A nanobody against a Bacillales regulatory protein

The starting design was a 115-residue nanobody that lay across strands and helices of its target, a regulatory protein from Bacillales, using all three CDR loops and part of its framework. Every structure and binding outcome described here was computed, and none was measured. Residues are numbered sequentially along each chain, not by an antibody scheme.

Target sequence: MTTLKIGHGNIVIAHRVLTIEEAATETVRRIMRKEQDENRLVDGTAGHKTRSLIFMNSGHVVASAIRKKTLIRRLKEKRSGKNKDGNHVDSE

Starting design: QVQLVESGGGLVQAGGSLRLSCAASGFNLGLYFTYWYRQAPGKEREWVAAILVVLGITEYADSVKGRFTISRDNAKNTVYLQMNSLKPEDTAVYYCYVSDDDGYWGQGTQVTVSA

Modelled complex:
């Protein structure tokens, strides 16, 4: 089981991630509100500003305070099956 | 390699309809958000509609809601924008944008709505 760190001690299962979007656009903020109203939004921000939405193959959407670019980089590292230094060296 | 090709633009009278297409090669559009944007002369590019097919998510800008429909052809790797009740203010170049890791734009297709 491979995990993706999404900030503030929260994780998701890496292979269950479909796509990640920046939360800065009107489009994505509307989607977030709709998913919250449908009880499919999981708040992974610990009260910090939402910077990205993570769309899971379960149909749930996870809010993260981590930017999309950072999460994509972490996800690519997990997909390779190699973590050069685990959590202490996340990316270059 | 990702390539996006828009088509279906043209000249149409106000009140008319057009259907725009965004055909993709190099990846599956159903797994990523596909957006339509438009840019009128002298204006900033503005968002129009979005779809994530695999989860059945669609959204629209207020200015087009109820008139435009974004969809996907089940048999093709193509996203559509059905534009009904067209107005002169809808005149713009329409762009397809796919939000994968890096993001890719198509070349755009011109829509002109005459009074």
């Amino acid at each position: 089981m491979t995990t993706l760190k999404i900030g503030h001690g929260n994780i998701v299962i890496a292979h269950r991630v479909l796509t990640i979007e920046e939360a800065a656009t009107e489009t994505v903020r509307r989607i977030m509100r709709k998913e919250q109203d449908e009880n499919r939004l999981v708040d992974g921000t610990a009260g910090h500003k939402t910077r990205s939405l993570i769309f899971m193959n379960s149909g749930h959407v996870v809010a993260s305070a981590i930017r999309k670019k950072t999460l994509i980089r972490r996800l690519k590292e997990k997909r390779s099956g190699k973590n050069k230094d685990g959590n202490h060296v996340d990316s270059e | 390699q990702v390539q996006l090709v828009e088509s279906g633009g043209g000249l149409v009278q106000a009140g008319g309809s057009l259907r725009l297409s965004c055909a993709a090669s190099g990846f599956n559009l159903g797994l990523y958000f596909t957006y339509w944007y438009r840019q009128a002369p002298g204006k900033e590019r503005e968002w129009v509609a979005a779809i994530l097919v695999v989860l059945g998510i669609t959204e629209y800008a207020d200015s087009v809601k109820g008139r435009f429909t974004i969809s996907r052809d089940n048999a093709k790797n193509t996203v559509y924008l059905q534009m009904n009740s067209l107005k002169p203010e809808d005149t713009a170049v329409y762009y397809c944008y796919v939000s994968d890791d890096d993001g890719y734009w198509g070349q755009g297709t011109q829509v002109t709505v005459s009074a």

The binder's Phe33, Leu52, Val54, Leu55 and Ile57 covered a largely nonpolar patch formed by target Leu18, Thr19, Ile31 and Phe55. Nearby, its Tyr35 and Ser99 hydrogen-bonded to target Glu21, and its framework Trp47 to target Thr27. Salt bridges joined binder Asp62 to target Arg30 and binder Asp101 to target Lys76. Each mutant was built on, and compared with, the best design so far, called the incumbent.

Grafting alanine in place of Val54 and glycine in place of Asp100 onto the starting design improved its predicted grip. Ala54 in CDR2 still rested against target Leu18, and Gly100 in CDR3 kept a backbone hydrogen bond to target Lys68, so neither contact needed the larger side chain. Binder Trp47 and Ser99 lost hydrogen bonds, however, and the contacts did not explain the gain. Both changes were carried forward.

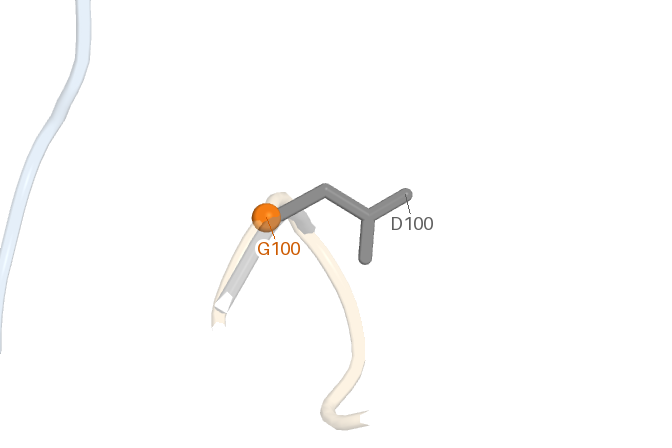
Glycine in place of Asp100, with the old side chain gray and the new residue orange; target residues, blue in close-ups, are too distant to appear here. Throughout, dashed lines are the polar contacts of just the one model drawn; some don't hold up in repeat predictions, and the text doesn't count them.

For the mutant with glycine in place of Leu31 and serine in place of Ala50, the interface was predicted to bind better. Position 31 in CDR1 only brushed the target with either residue. Ala50 in CDR2 had grazed target Thr27, whereas serine settled against it and made a hydrogen bond, and binder Trp47 regained its own bond there. The added hydroxyl plausibly suited this polar spot. This mutant became the incumbent.

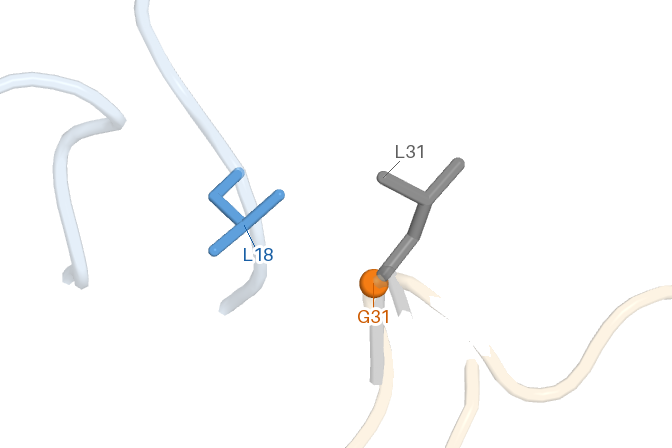
Glycine in place of Leu31, beside target Leu18.

Introducing tyrosine in place of Gly31 and arginine in place of Ser99 brought a steep decline in predicted binding. The mutant could not be placed reliably on the target. Ser99 had hydrogen-bonded to target Glu21, and although arginine could in principle pair with that acid, either bulky newcomer may have crowded the interface.

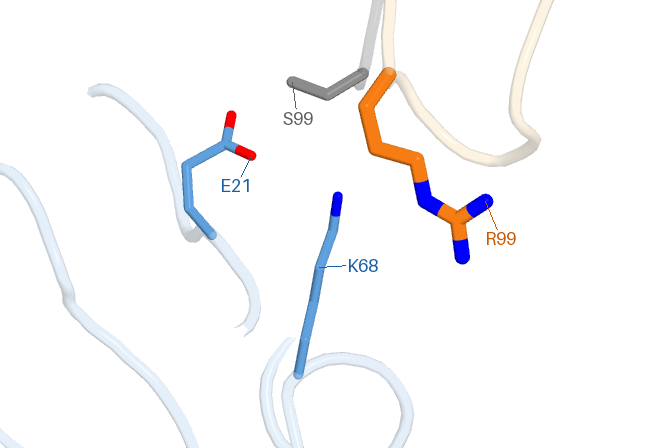
Arginine in place of Ser99, laid onto the earlier design's pose near target Glu21 and Lys68.

Judged against the incumbent, alanine in place of Ser50 with histidine in place of Gly100 conferred greatly diminished predicted binding. Alanine gave up the hydrogen bond to target Thr27, while histidine lost the backbone bond to target Lys68 and found no lasting partner. Two separate anchors went together, and either loss could have mattered.

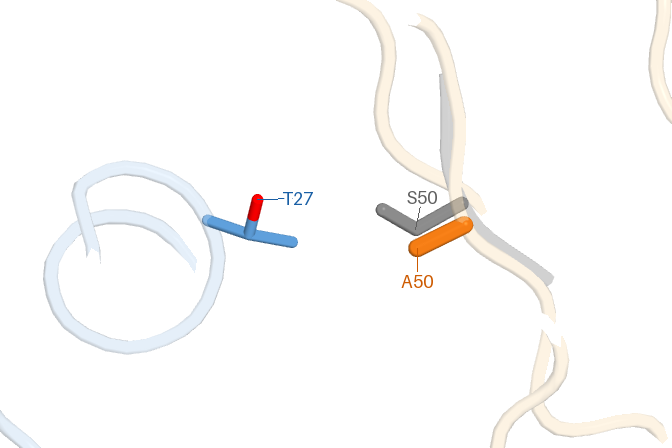
Alanine in place of Ser50, beside target Thr27.

Grafting on aspartate in place of Glu59 and leucine in place of Gly100 greatly loosened the modelled grip, leaving no trustworthy pose. Glu59 in CDR2 had lain against target Ile31 and formed a salt bridge with target Lys34. Aspartate kept the charge but may have lacked the reach, while leucine may have hindered a loop shape that glycine allowed.

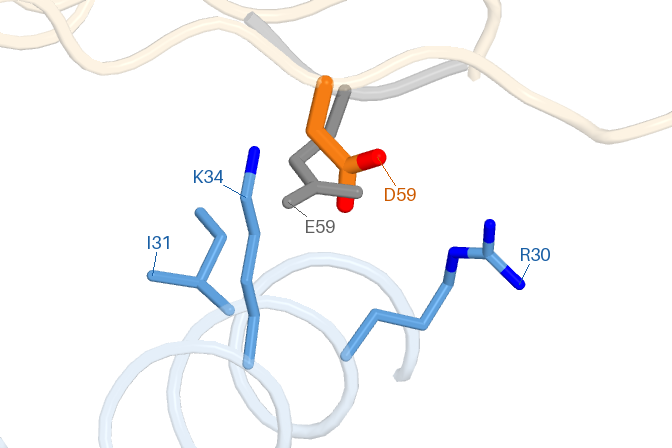
Aspartate in place of Glu59, with target Arg30, Ile31 and Lys34.

With valine in place of Leu55 and aspartate in place of Thr58, the interface was predicted to bind far worse, and its geometry became uncertain. In the incumbent's CDR2, Leu55 had nestled against target Leu18, Phe55 and Gly59, while Thr58 only skirted target Lys34. The shorter valine may have underfilled that nonpolar patch, though the added charge could also have been responsible.

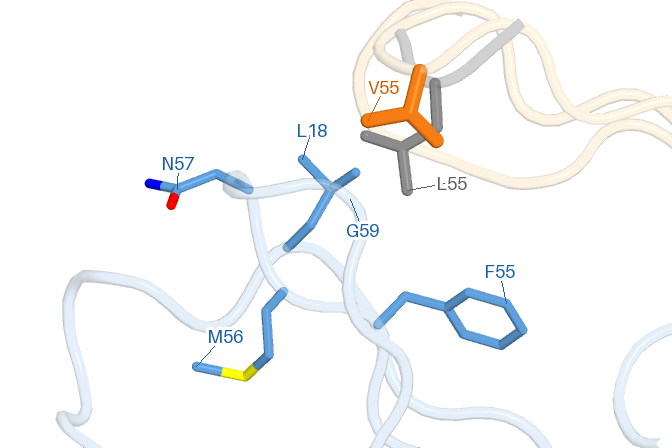
Valine in place of Leu55, near target Leu18, Phe55 and Gly59.

Introducing asparagine in place of Ser50 and tyrosine in place of Ile57 produced a large decline in computed binding. Tyrosine preserved isoleucine's contacts with target Ile31 and Phe55 and added a hydrogen bond to target Glu35. Yet both position 50 and binder Trp47 lost their bonds to target Thr27, apparently a poor exchange.

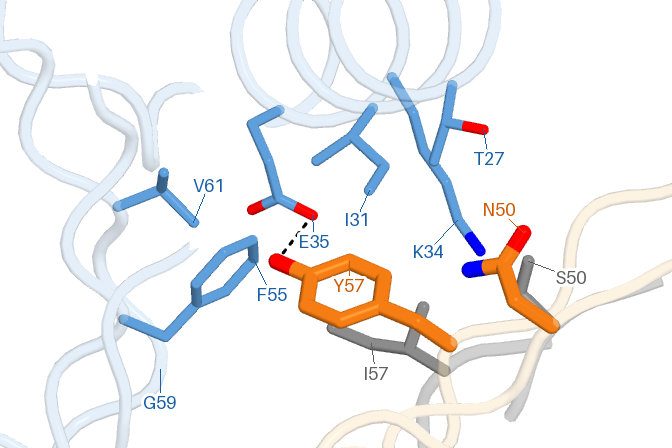
Tyrosine in place of Ile57 and asparagine in place of Ser50, near target Thr27, Ile31, Glu35 and Phe55.

Against the incumbent, leucine in place of Tyr35 with valine in place of Asp101 conferred diminished predicted binding. Leucine, having no hydroxyl, lost the bond from CDR1 to target Glu21 and scarcely reached target Thr27. Valine in CDR3 stayed against target Ile72 and Lys76 but could not form the salt bridge. Either polar loss might have accounted for the decline.

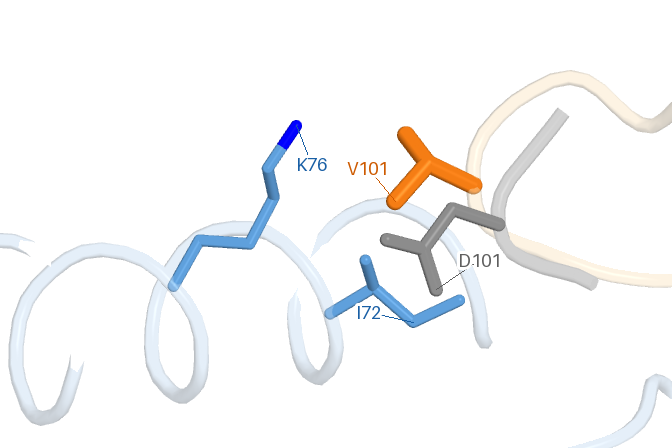
Valine in place of Asp101, with target Ile72 and Lys76.

Grafting on serine in place of Gly30 and asparagine in place of Gly100 left the predicted grip about the same. Position 30 in CDR1 had no stable target contact before or after. Asn100 lost the backbone bond to target Lys68, perhaps offset by new contacts from binder Glu59 to target Thr27 and Arg30. The incumbent was retained.

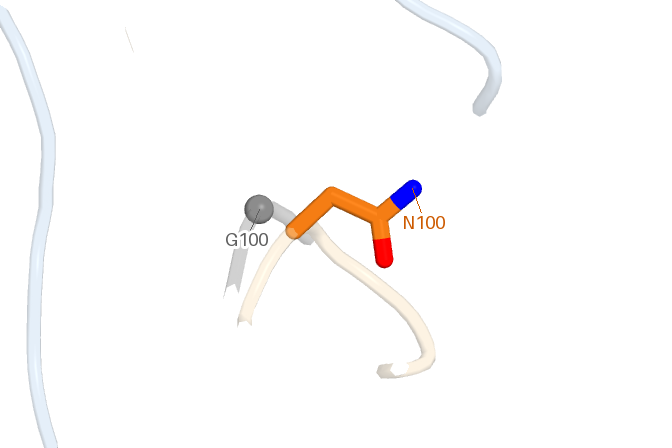
Asparagine in place of Gly100, with no target residue near enough to draw.

For the mutant with isoleucine in place of Asp101 and glutamate in place of Gly103, the modelled interface bound better. Isoleucine surrendered the salt bridge to target Lys76 but offered target Ile72 a nonpolar neighbour. Glu103 formed a salt bridge with target Lys68 from a previously idle position, and binder Gly31 gained a backbone bond to target Thr19. Moving the negative charge along CDR3 may have matched the surface better. Both changes were kept.

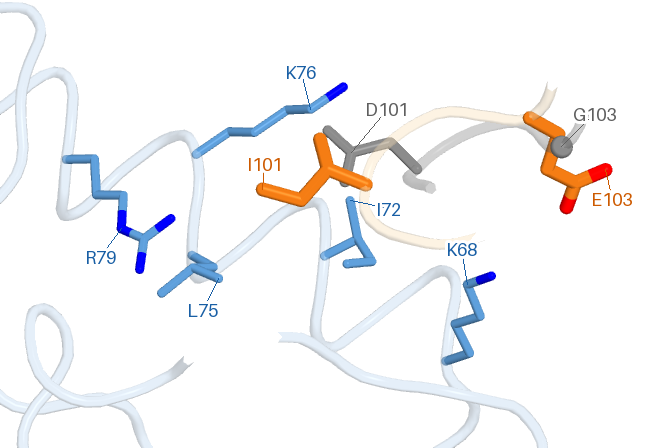
Isoleucine in place of Asp101 and glutamate in place of Gly103, near target Lys68, Ile72 and Lys76.

Introducing tyrosine in place of Gly30 and asparagine in place of Gly56 gave essentially no shift in predicted binding. Neither new side chain, in CDR1 or CDR2, engaged the target steadily, which probably explained the tolerance. Binder Leu55 and Ile57 regained contact with target Phe55, while binder Gly31 lost its backbone bond. Neither change was kept.

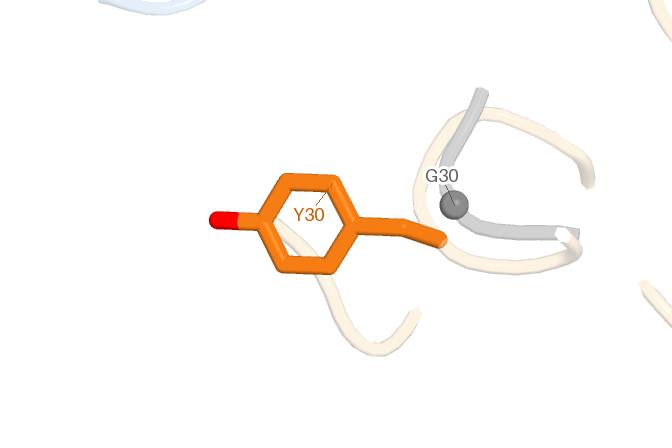
Tyrosine in place of Gly30, with no target residue near enough to draw.

Compared with the incumbent, serine in place of Tyr32 with methionine in place of Phe33 conferred much weaker predicted binding. In CDR1, Tyr32 had made no lasting target contact, whereas Phe33 had touched target Thr19, Glu21, Thr27, Ile31 and Phe55. Methionine let go of target Thr19, and binder Tyr35 lost its bond to target Glu21. The rigid ring may have helped to position its neighbours.

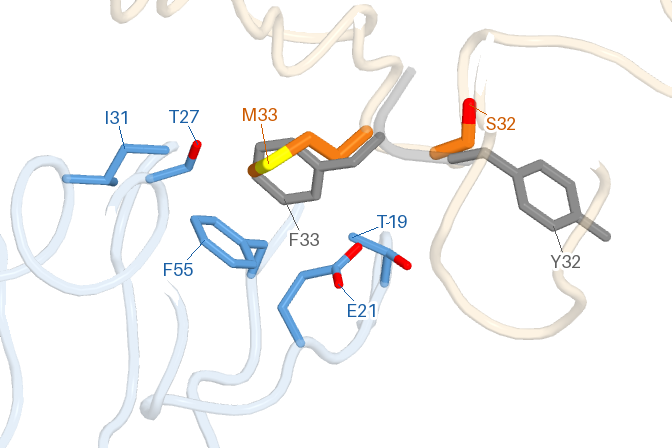
Methionine in place of Phe33 and serine in place of Tyr32, near target Thr19, Glu21 and Phe55.

Grafting on tyrosine in place of Phe33 and asparagine in place of Ser50 sharply loosened the predicted grip, and no dependable pose emerged. An extra hydroxyl may have fitted poorly in the closely surrounded site of Phe33. Asn50 had already appeared in a much poorer mutant, however, so tyrosine could not be singled out.

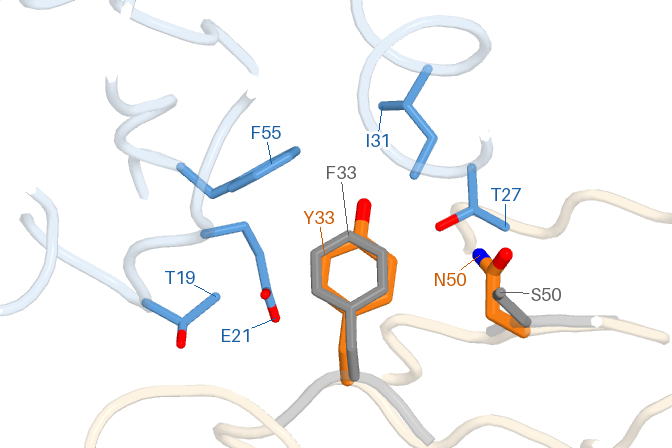
Tyrosine in place of Phe33 and asparagine in place of Ser50, near target Glu21, Thr27 and Ile31.

With methionine in place of Phe33 and alanine in place of Ser50, the interface was expected to bind worse. Both positions lost their close fit to target Thr27, and the bond from binder Tyr35 to target Glu21 again disappeared. New backbone bonds from binder Thr58 and Gly100, to target Lys34 and Glu21 respectively, may have softened the loss.

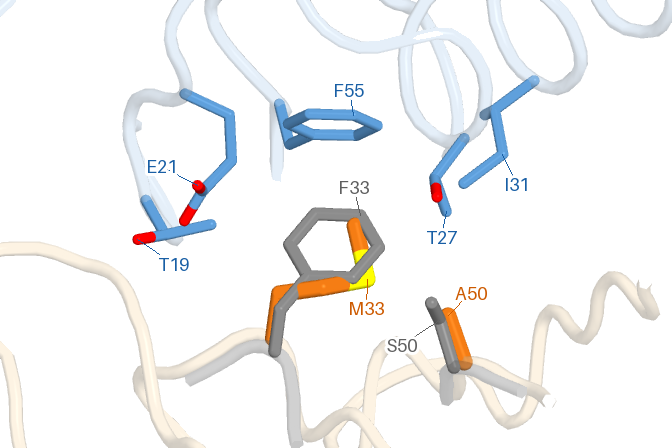
Methionine in place of Phe33 and alanine in place of Ser50, near target Thr19, Glu21 and Thr27.

Introducing histidine in place of Ser50 and leucine in place of Glu59 led to a large decline in predicted binding, with the nanobody's placement unresolved. Histidine was probably too bulky for the space beside target Thr27, and uncharged leucine could not reproduce the salt bridge to target Lys34.

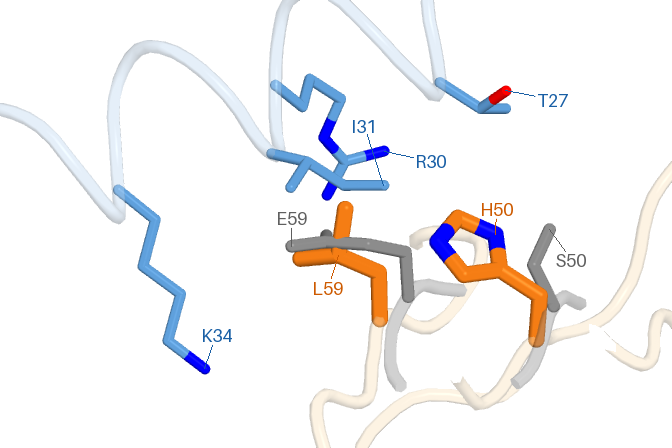
Leucine in place of Glu59 and histidine in place of Ser50, with target Thr27, Arg30, Ile31 and Lys34.

Judged against the incumbent, alanine in place of Ser50 with asparagine in place of Gly100 conferred far poorer computed binding. Their hydrogen bonds to target Thr27 and Lys68 vanished, and binder Phe33 drew away from target Thr27. Asn100 had been tolerated earlier, which pointed toward the missing serine hydroxyl, although that comparison involved a different CDR3.

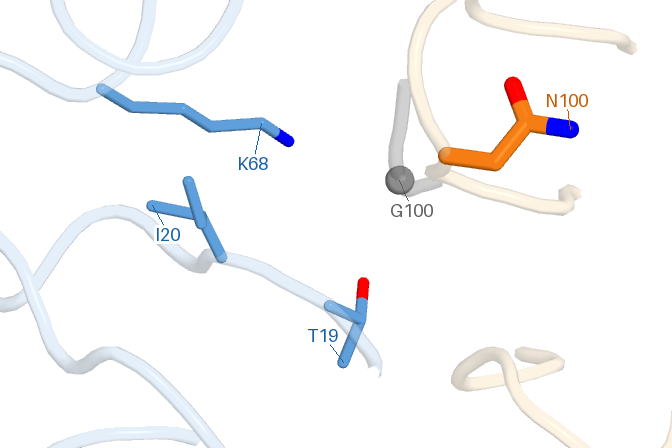
Asparagine in place of Gly100, with target Thr19, Ile20 and Lys68.

The best design overall was the mutant that introduced Ile101 and Glu103, which also carried Gly31, Ser50, Ala54 and Gly100. It was predicted to bind far better than the starting design, with moderate confidence in the modelled interface.

Final design: QVQLVESGGGLVQAGGSLRLSCAASGFNLGGYFTYWYRQAPGKEREWVASILVALGITEYADSVKGRFTISRDNAKNTVYLQMNSLKPEDTAVYYCYVSGIDEYWGQGTQVTVSA

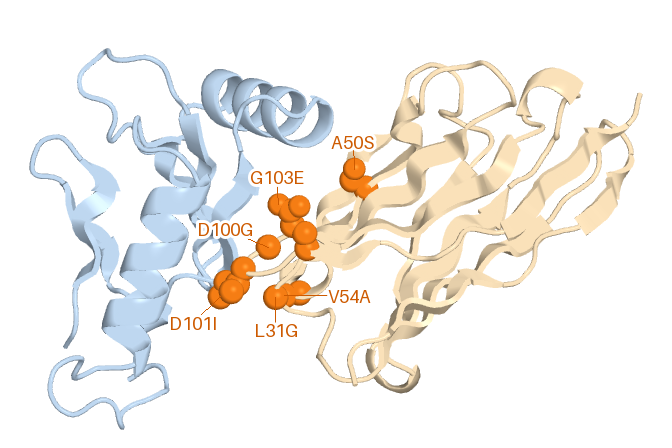
The whole final complex, with the target pale blue, the binder pale orange and side chains that differ from the start as orange spheres.

Because changes came in pairs, the preferences of single positions remained inferences. The predictions favored a binder centred on Phe33, its ring spanning the surface from target Thr19 to target Ile31, with Tyr35 hydrogen-bonded to target Glu21, and Trp47 and a small polar Ser50 bonded to target Thr27. They favored nonpolar CDR2 side chains over target Leu18, Ile31 and Phe55, and accommodated isoleucine at position 101 against target Ile72. Around this core, binder acids met target bases: Glu59 with Lys34, Asp62 with Arg30, Asp102 with Lys76 and Glu103 with Lys68.

Binder positions 30 and 56 tolerated the substitutions tried, while glycine appeared the safest choice at 100. The predictions disfavored every mutant that replaced Ser50, Phe33, Tyr35 or Glu59, along with those that shortened Leu55 or placed bulky residues at 31 and 99 together.